Single substitutions in a nanobody against a bacterial thioredoxin domain-containing protein

The target was a bacterial thioredoxin domain-containing protein.

Target sequence: MRTPTALSLLLLGLSPLTWACKSEPPPAYVRLQGTAPTVADAPPSRALLIVFWASWCPPCRQETPQLVALAQAPPEDLQVVVFSHDETPQAVESFFKGPPPAPLHLRLDVDKRAGDAFGVDQLPVSVLLVDGRQVARFSGPREWDAGAMRRLLERLIREPPPSAPRPLD

Starting nanobody, numbered sequentially along the chain: EVQLVESGGGLVQAGESLRLSCAASGSDSGFAMAGWYRQPPGKQREGVAAIYFDDSTWYAESVKGRFAISKANAKNTVYLQMNSLRPEDTAVYYCKVFIDSRFYWGQGTQVTVSS

Co-folded model of the target and the binder:
């Protein structure tokens, strides 16, 4: 028997206060270096695609054009937020040959705190948050602008799963 | 499996030099990134230096001009030359590398600088 009220308990597996990440919620604890805005400075959005990335990371570079295309014309109230594991804003700017595209809302992951909070041990990794809850995780590069990927994101945002999120792939 | 072997730590006096090494085995791929972090006694781990696939480098401000990072691609090895050592450089030094889309950490090597 499935109930909407049981969703919260199943998704967390434990009470909200006993487990989760040892870190603050991503927008509240992130400090940026460089020209990218903080997560708190991103326009309000029901859904966030948080992308862990680096300019020196070959599979990250591979997906970047499609990630930019998704971010420039996102489905339903989706915002992309990039946490870069580069050490300097200059490394990011060298890759983009200028400031990173504004729709990426790119910031450095200072002290790698956001990466640690999301258990990031490879790159790229992307996490979809809807209404402040993780609903999907994507390990490795994705064709973000492909029709199938856009439809998947739209479905997850419109009808987030009632159970705990599972790694997609 | 990728494995990292760190070496070169020890006890030295202020003003002396040490060279750390970190050799990766278990992959034919080279480093997209290799670097060194350190954890001083009672403090949080901090970045020290990094070298990337294109040989570009980064240094923490506290070590610029004293430390030099390098790599030997044929040996899958990254080095940290530490000159003009100071007591505040005392820490456990950790190698961190990015190989095959994943990060790997060394187990750490102690560097102690006495005055």
């Amino acid at each position: 028997m499935r109930t909407p009220t049981a969703l919260s308990l199943l998704l967390l597996g434990l009470s909200p206060l006993t487990w989760a990440c040892k870190s603050e919620p991503p927008p509240a604890y992130v400090r940026l270096q460089g020209t990218a805005p903080t997560v708190a400075d991103a326009p309000p959005s029901r859904a966030l695609l948080i992308v862990f990335w680096a300019s020196w990371c070959p599979p990250c570079r591979q997906e970047t054009p499609q990630l930019v295309a998704l971010a420039q014309a996102p489905p339903e109230d989706l915002q992309v937020v990039v946490f870069s594991h580069d050490e300097t804003p200059q490394a990011v700017e060298s890759f983009f040959k200028g400031p990173p595209p504004a729709p990426l809302h790119l910031r450095l992951d200072v002290d790698k705190r956001a990466g640690d909070a999301f258990g990031v041990d490879q790159l790229p990794v992307s996490v979809l948050l809807v209404d402040g809850r993780q609903v999907a995780r994507f390990s490795g590069p994705r064709e973000w602008d492909a029709g199938a990927m856009r439809r998947l994101l739209e479905r997850l945002i419109r009808e987030p799963p009632p159970s705990a999120p599972r790694p997609l792939d | 499996e990728v494995q990292l072997v760190e070496s070169g730590g020890g006890l030295v006096q202020a003003g002396e030099s040490l060279r750390l090494s970190c050799a990766a085995s278990g992959s034919d791929s080279g480093f997209a990134m290799a670097g060194w972090y350190r954890q001083p006694p009672g403090k949080q781990r901090e970045g020290v230096a990094a070298i990337y696939f294109d040989d570009s480098t980064w240094y923490a401000e506290s070590v610029k001009g004293r430390f030099a990072i390098s790599k030997a691609n044929a040996k899958n090895t990254v080095y940290l030359q530490m000159n003009s050592l100071r007591p505040e450089d005392t820490a456990v030094y950790y190698c961190k590398v990015f190989i095959d889309s994943r990060f790997y950490w060394g187990q750490g090597t102690q560097v102690t600088v006495s005055s």

Nothing was measured experimentally; all structures and binding effects were computational predictions.

(1) F103Y was predicted to bind better than the starting design. In the binder's CDR3, F103 had rested against target W56 and L123 and made a backbone-to-backbone hydrogen bond with target D121. Tyrosine kept these contacts, added packing against target H85 and D121, and hydrogen-bonded to H85. Binder Y37 also gained a hydrogen bond to target K112. The added hydroxyl probably supplied a polar contact without sacrificing the fit of the ring. This candidate became the current lead.

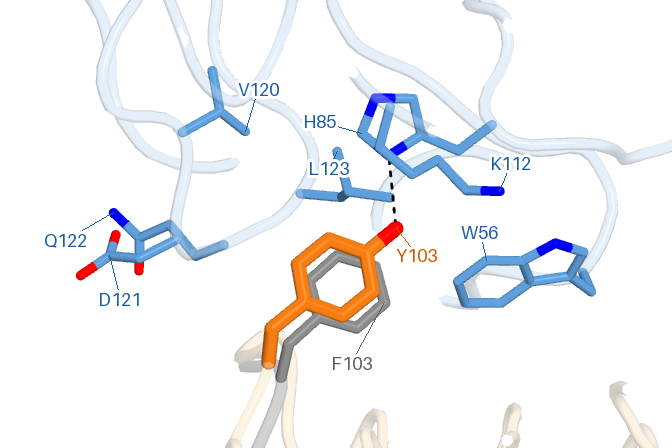
F103Y, with the old side chain in gray, the new one in orange, and target residues including W56, H85, K112, D121 and L123 in blue. Dashes in these pictures mark polar contacts in a single prediction; a bond that most other predictions lack is treated as absent in the text.

(2) Carrying W58Y, the binder formed a predicted interaction about as strong as that of the current lead. The CDR2 tryptophan had lain against target E87, and tyrosine touched both E87 and neighboring T88. Either aromatic ring appeared adequate here, and the substitution was not kept.

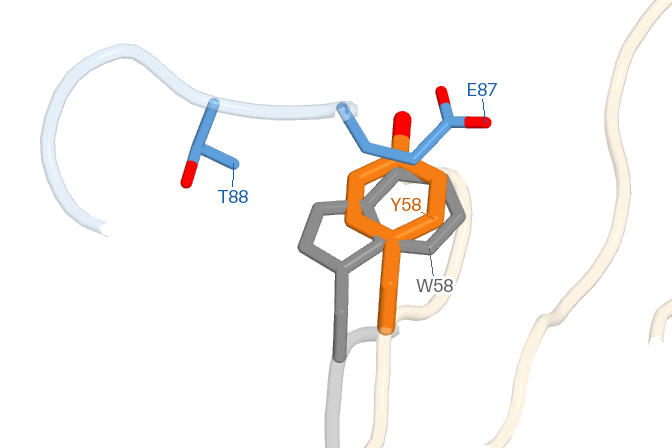
W58Y beside target E87 and T88.

(3) F98I was expected to weaken binding greatly. In CDR3, F98 had packed against target W56, C57 and L123, whereas the isoleucine candidate could not be placed reliably on the target. Since isoleucine is also hydrophobic, this patch probably required the size or flat shape of the ring. F98 was retained.

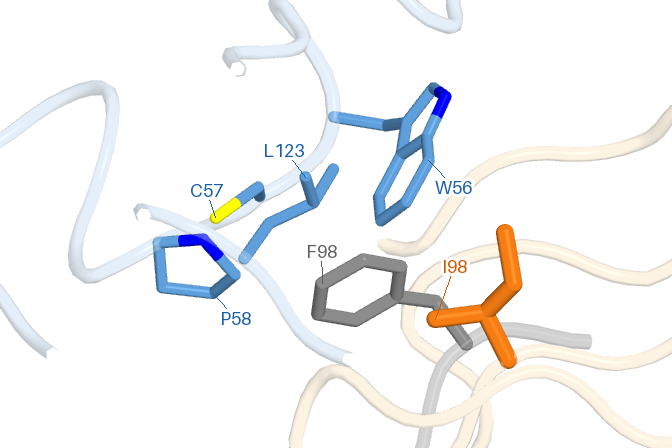
F98I with target W56, C57, P58 and L123.

(4) For Y103V, the computed outcome was a binder likely far looser than the current lead. Binder Y103 had contacted target W56, H85, D121 and L123, and with valine no dependable binding arrangement emerged. A short, branched side chain presumably could not span these residues, and it had no hydroxyl to offer H85. The lead was unchanged.

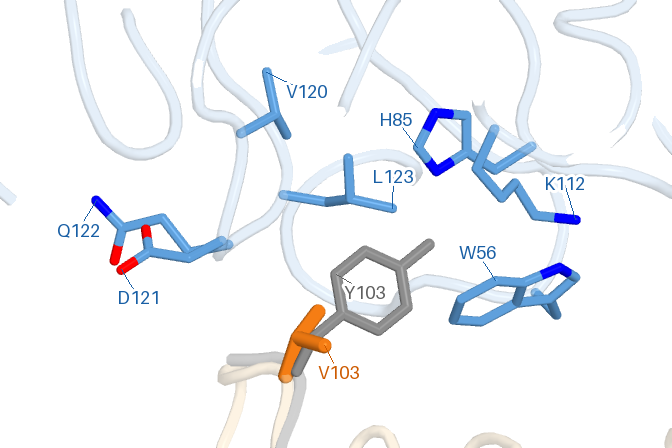
Y103V laid onto the earlier design's pose, with target residues including W56, H85, D121 and L123.

(5) F53N was likely an improvement, according to the prediction. The CDR2 phenylalanine had touched target W56, while asparagine made no persistent contact with the target, so the contacts did not explain the gain. A small polar residue may simply have been easier to accommodate there. This candidate became the current lead, carrying F53N and F103Y.

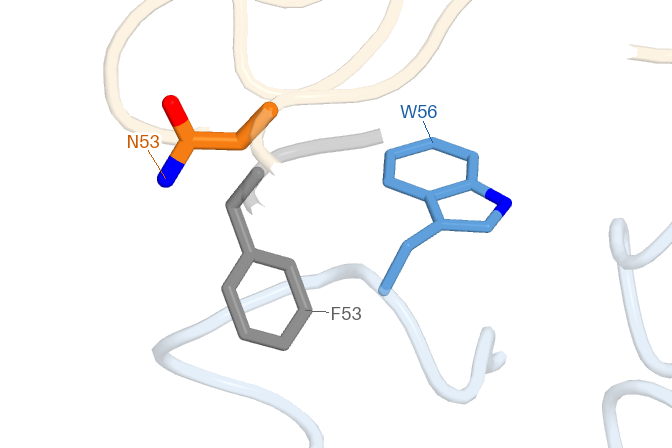
F53N shown with target W56.

(6) For M33Y, the prediction was better binding. In CDR1, methionine had contacted only target W56. Tyrosine preserved that contact and also reached target K112, packing against it and forming a hydrogen bond. Tyrosine plausibly suited this site because its ring can lie against a tryptophan or a lysine's hydrocarbon stem, while its hydroxyl can engage a polar group. M33Y joined F53N and F103Y in the current lead.

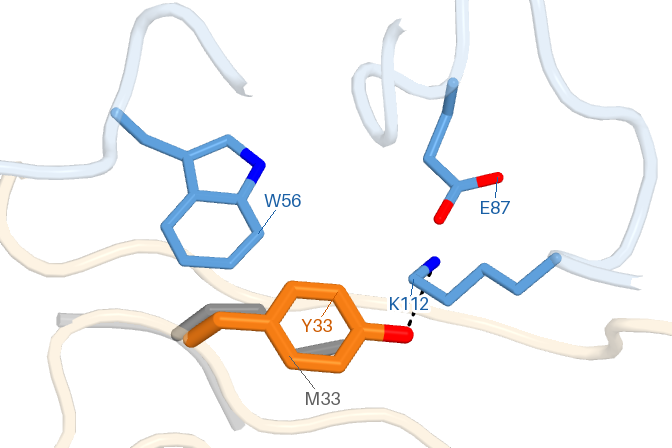
M33Y with target W56, E87 and K112.

(7) Carrying Y33S, the binder was modelled to interact far more weakly than the current lead. Tyrosine had bridged target W56 and K112, but the serine candidate gave no trustworthy model of the complex. A hydroxyl alone was apparently insufficient without a ring to provide packing and reach. The substitution was discarded.

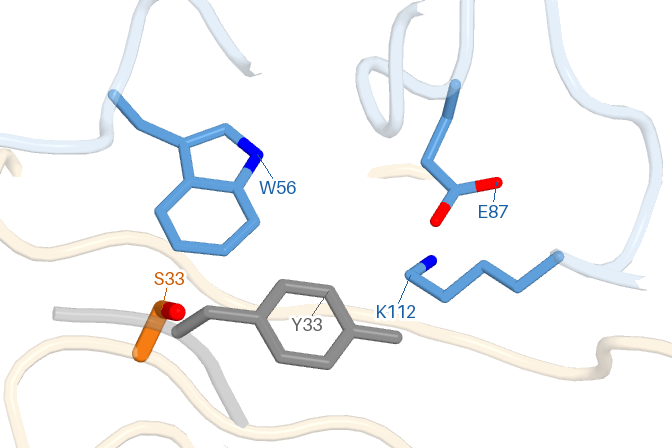
Y33S laid onto the earlier design's pose, with target W56, E87 and K112.

(8) Y103F was expected to weaken binding substantially. Restoring the original phenylalanine preserved packing with target W56 and L123 and the backbone bond to target D121, but removed the hydrogen bond to target H85 and packing with H85, K112 and D121. Binder Y33 also lost its hold on K112, and binder Y37 lost contact with target D111, although binder A32 gained contact with target P58. The penalty exceeded the gain in candidate 1, suggesting that the two tyrosines had come to support each other around K112. Y103 stayed.

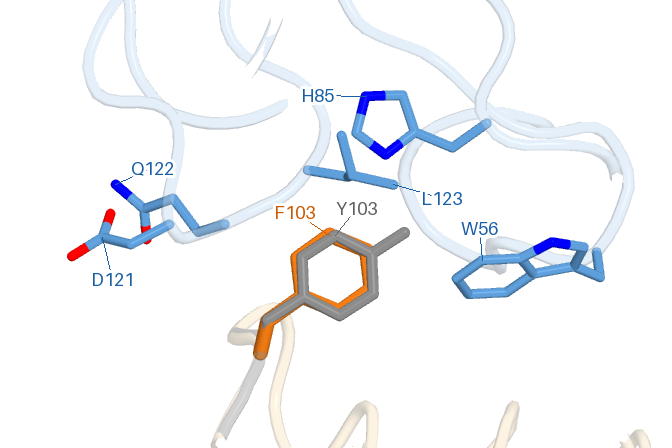
Y103F with the old binder laid onto the new pose, showing target W56, H85, D121, Q122 and L123.

(9) The computed outcome for Y33V was a much looser binder than the current lead. Valine still touched target W56 but neither packed against nor hydrogen-bonded to target K112. Binder K96 and Y103 lost their contacts with that lysine too. Valine was probably too short to help hold K112 against the binder, and it was not adopted.

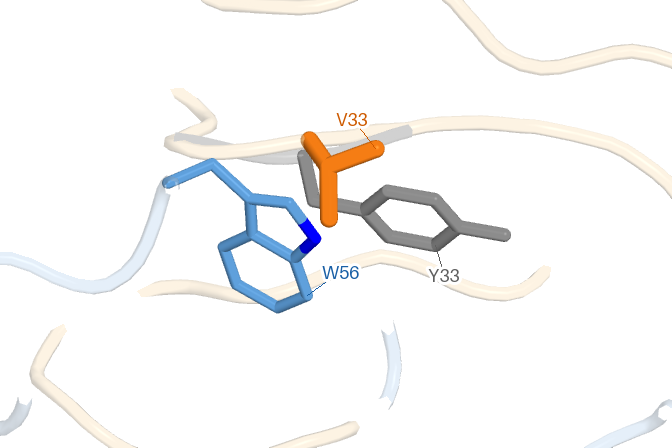
Y33V with the old binder laid onto the new pose, showing target W56.

(10) A32L was predicted to be a setback. In the current lead, this CDR1 alanine sat against target W56. Leucine kept that contact and extended to target P58, but the backbone hydrogen bond between binder S101 and target L123 disappeared. The extra bulk may have disturbed the seating of CDR3, costing more than the new contact provided. Alanine was retained.

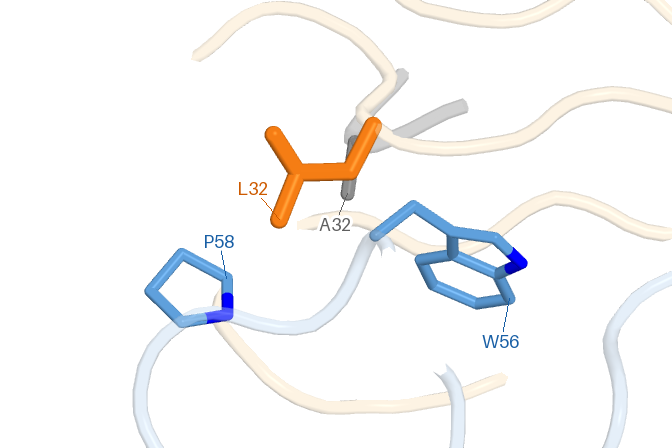
A32L beside target W56 and P58.

(11) Y52L made no appreciable difference to predicted binding. Leucine packed against target W56 as the CDR2 tyrosine had, while target E87 gained a hydrogen bond from binder Y33 and a contact with binder A50. Position 52 therefore seemed not to require a ring, although the new contacts may have offset a small loss. The lead kept Y52.

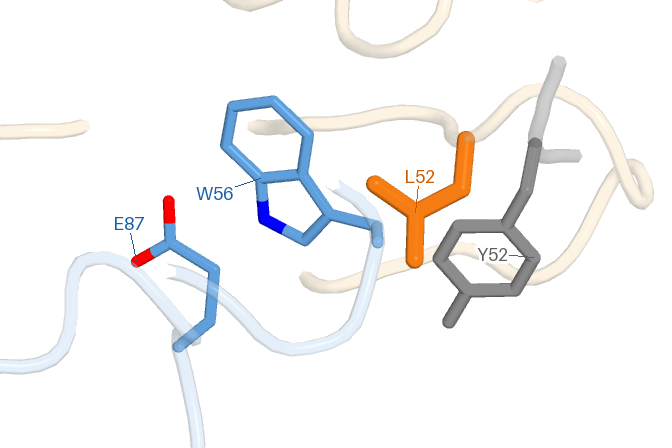
Y52L with target W56 and E87.

(12) With Y33I, the modelled interaction was far weaker than that of the current lead. Isoleucine maintained contact with target W56, but the binder shifted on the target, and binder positions 33, 96 and 103 all lost contact with target K112. As with valine, a hydrophobic side chain branched near the backbone appeared unable to replace tyrosine's reach. The candidate was set aside.

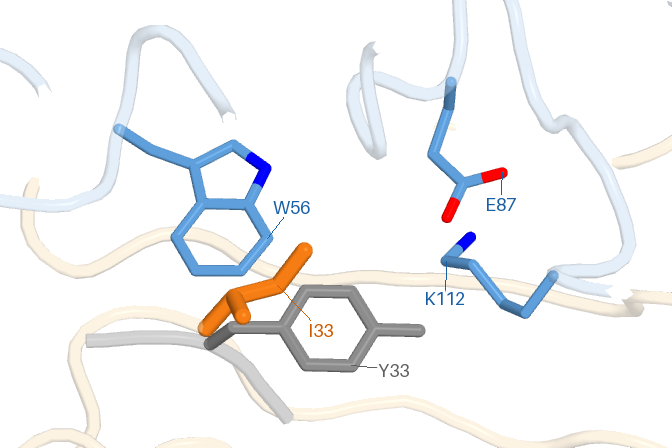
Y33I with target W56, E87 and K112.

(13) Y103R was expected to weaken binding severely. Tyrosine had fitted among target W56, H85, K112, D121 and L123, whereas the placement of the arginine candidate was uncertain. Arginine is long and can form hydrogen bonds, but it lacks an aromatic ring, and its positive charge may have been unfavorable near K112. The lead was unchanged.

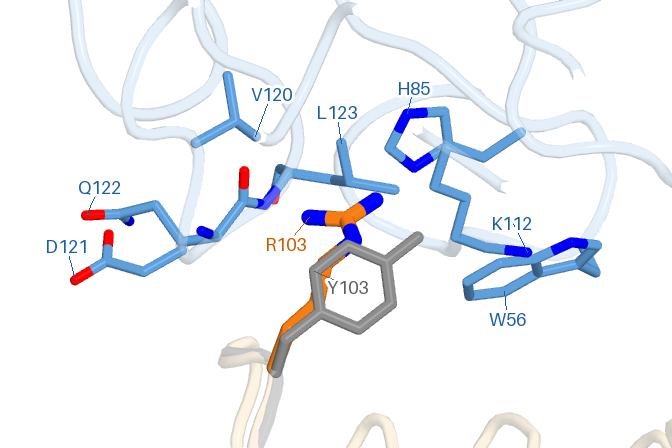
Y103R laid onto the earlier design's pose, with target residues including W56, H85, K112, D121 and L123.

(14) Y33F was likely a setback for predicted binding. Phenylalanine stayed against target W56 but lost both the hydrogen bond and the packing with target K112, and binder Y37 no longer touched target D111. The penalty was smaller than with serine, valine or isoleucine, suggesting that the ring provided part of tyrosine's benefit and the hydroxyl added to it. Y33 was retained.

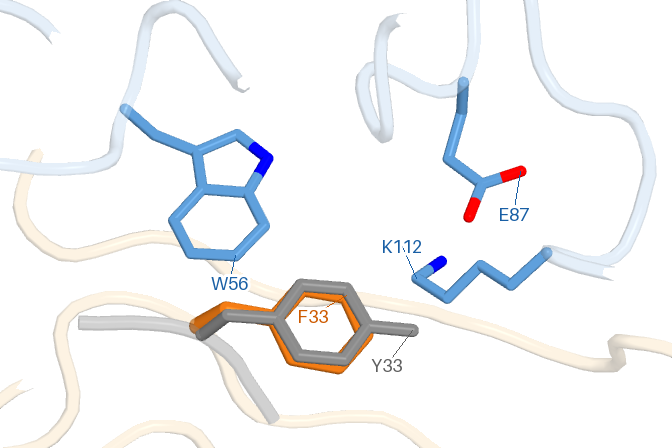
Y33F with target W56, E87 and K112.

(15) For R102Y, the prediction was essentially no difference in binding. The CDR3 arginine had formed a salt bridge with target D121 and rested against target Q122, and tyrosine kept only the Q122 contact. The salt bridge apparently contributed little net benefit, as can happen when water competes for charged groups. The substitution was not carried forward.

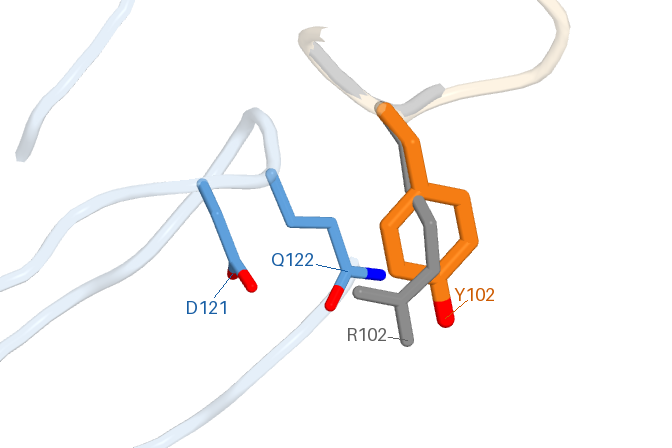
R102Y with the old binder laid onto the new pose, showing target D121 and Q122.

The best design overall was candidate 6, which combined M33Y, F53N and F103Y. It was predicted to bind far better than the starting nanobody, and its interface was modelled with confidence.

Final sequence: EVQLVESGGGLVQAGESLRLSCAASGSDSGFAYAGWYRQPPGKQREGVAAIYNDDSTWYAESVKGRFAISKANAKNTVYLQMNSLRPEDTAVYYCKVFIDSRYYWGQGTQVTVSS

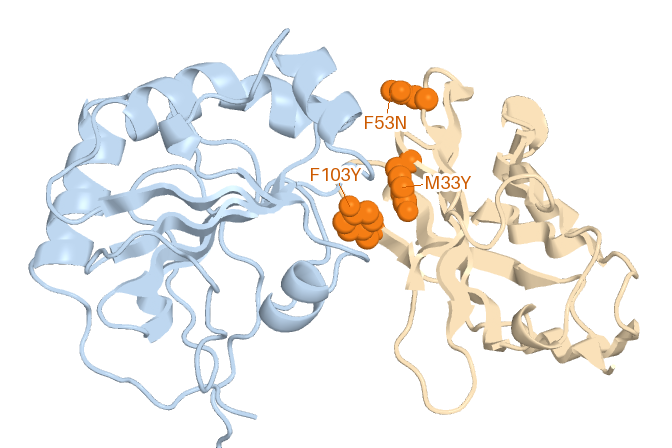
The whole final complex, with the target in pale blue, the binder in pale orange and the side chains that differ from the start as orange spheres.

Against this target, the predictions favored aromatic side chains at binder positions 33, 98 and 103, all gathered around target W56. Tyrosine was preferred at 33 and 103, where it combined packing with hydrogen bonds to target K112 and H85, respectively. Phenylalanine at 98 covered target W56, C57 and L123. Alongside these rings, the backbone of binder S101 and Y103 paired with that of target L123 and D121. The binder's framework also took part, with Y37, Q44, R45 and G47 contacting target D111, K112, R113 and D116 among them, although those positions were not varied.

Elsewhere in the binder, the predictions favored small alanine over leucine at 32 and polar asparagine over phenylalanine at 53. They tolerated tyrosine or leucine at 52, tryptophan or tyrosine at 58, and arginine or tyrosine at 102. They argued against replacing any of the three central rings with a short or branched side chain, placing arginine at 103, or removing the hydroxyl from Y33 or Y103.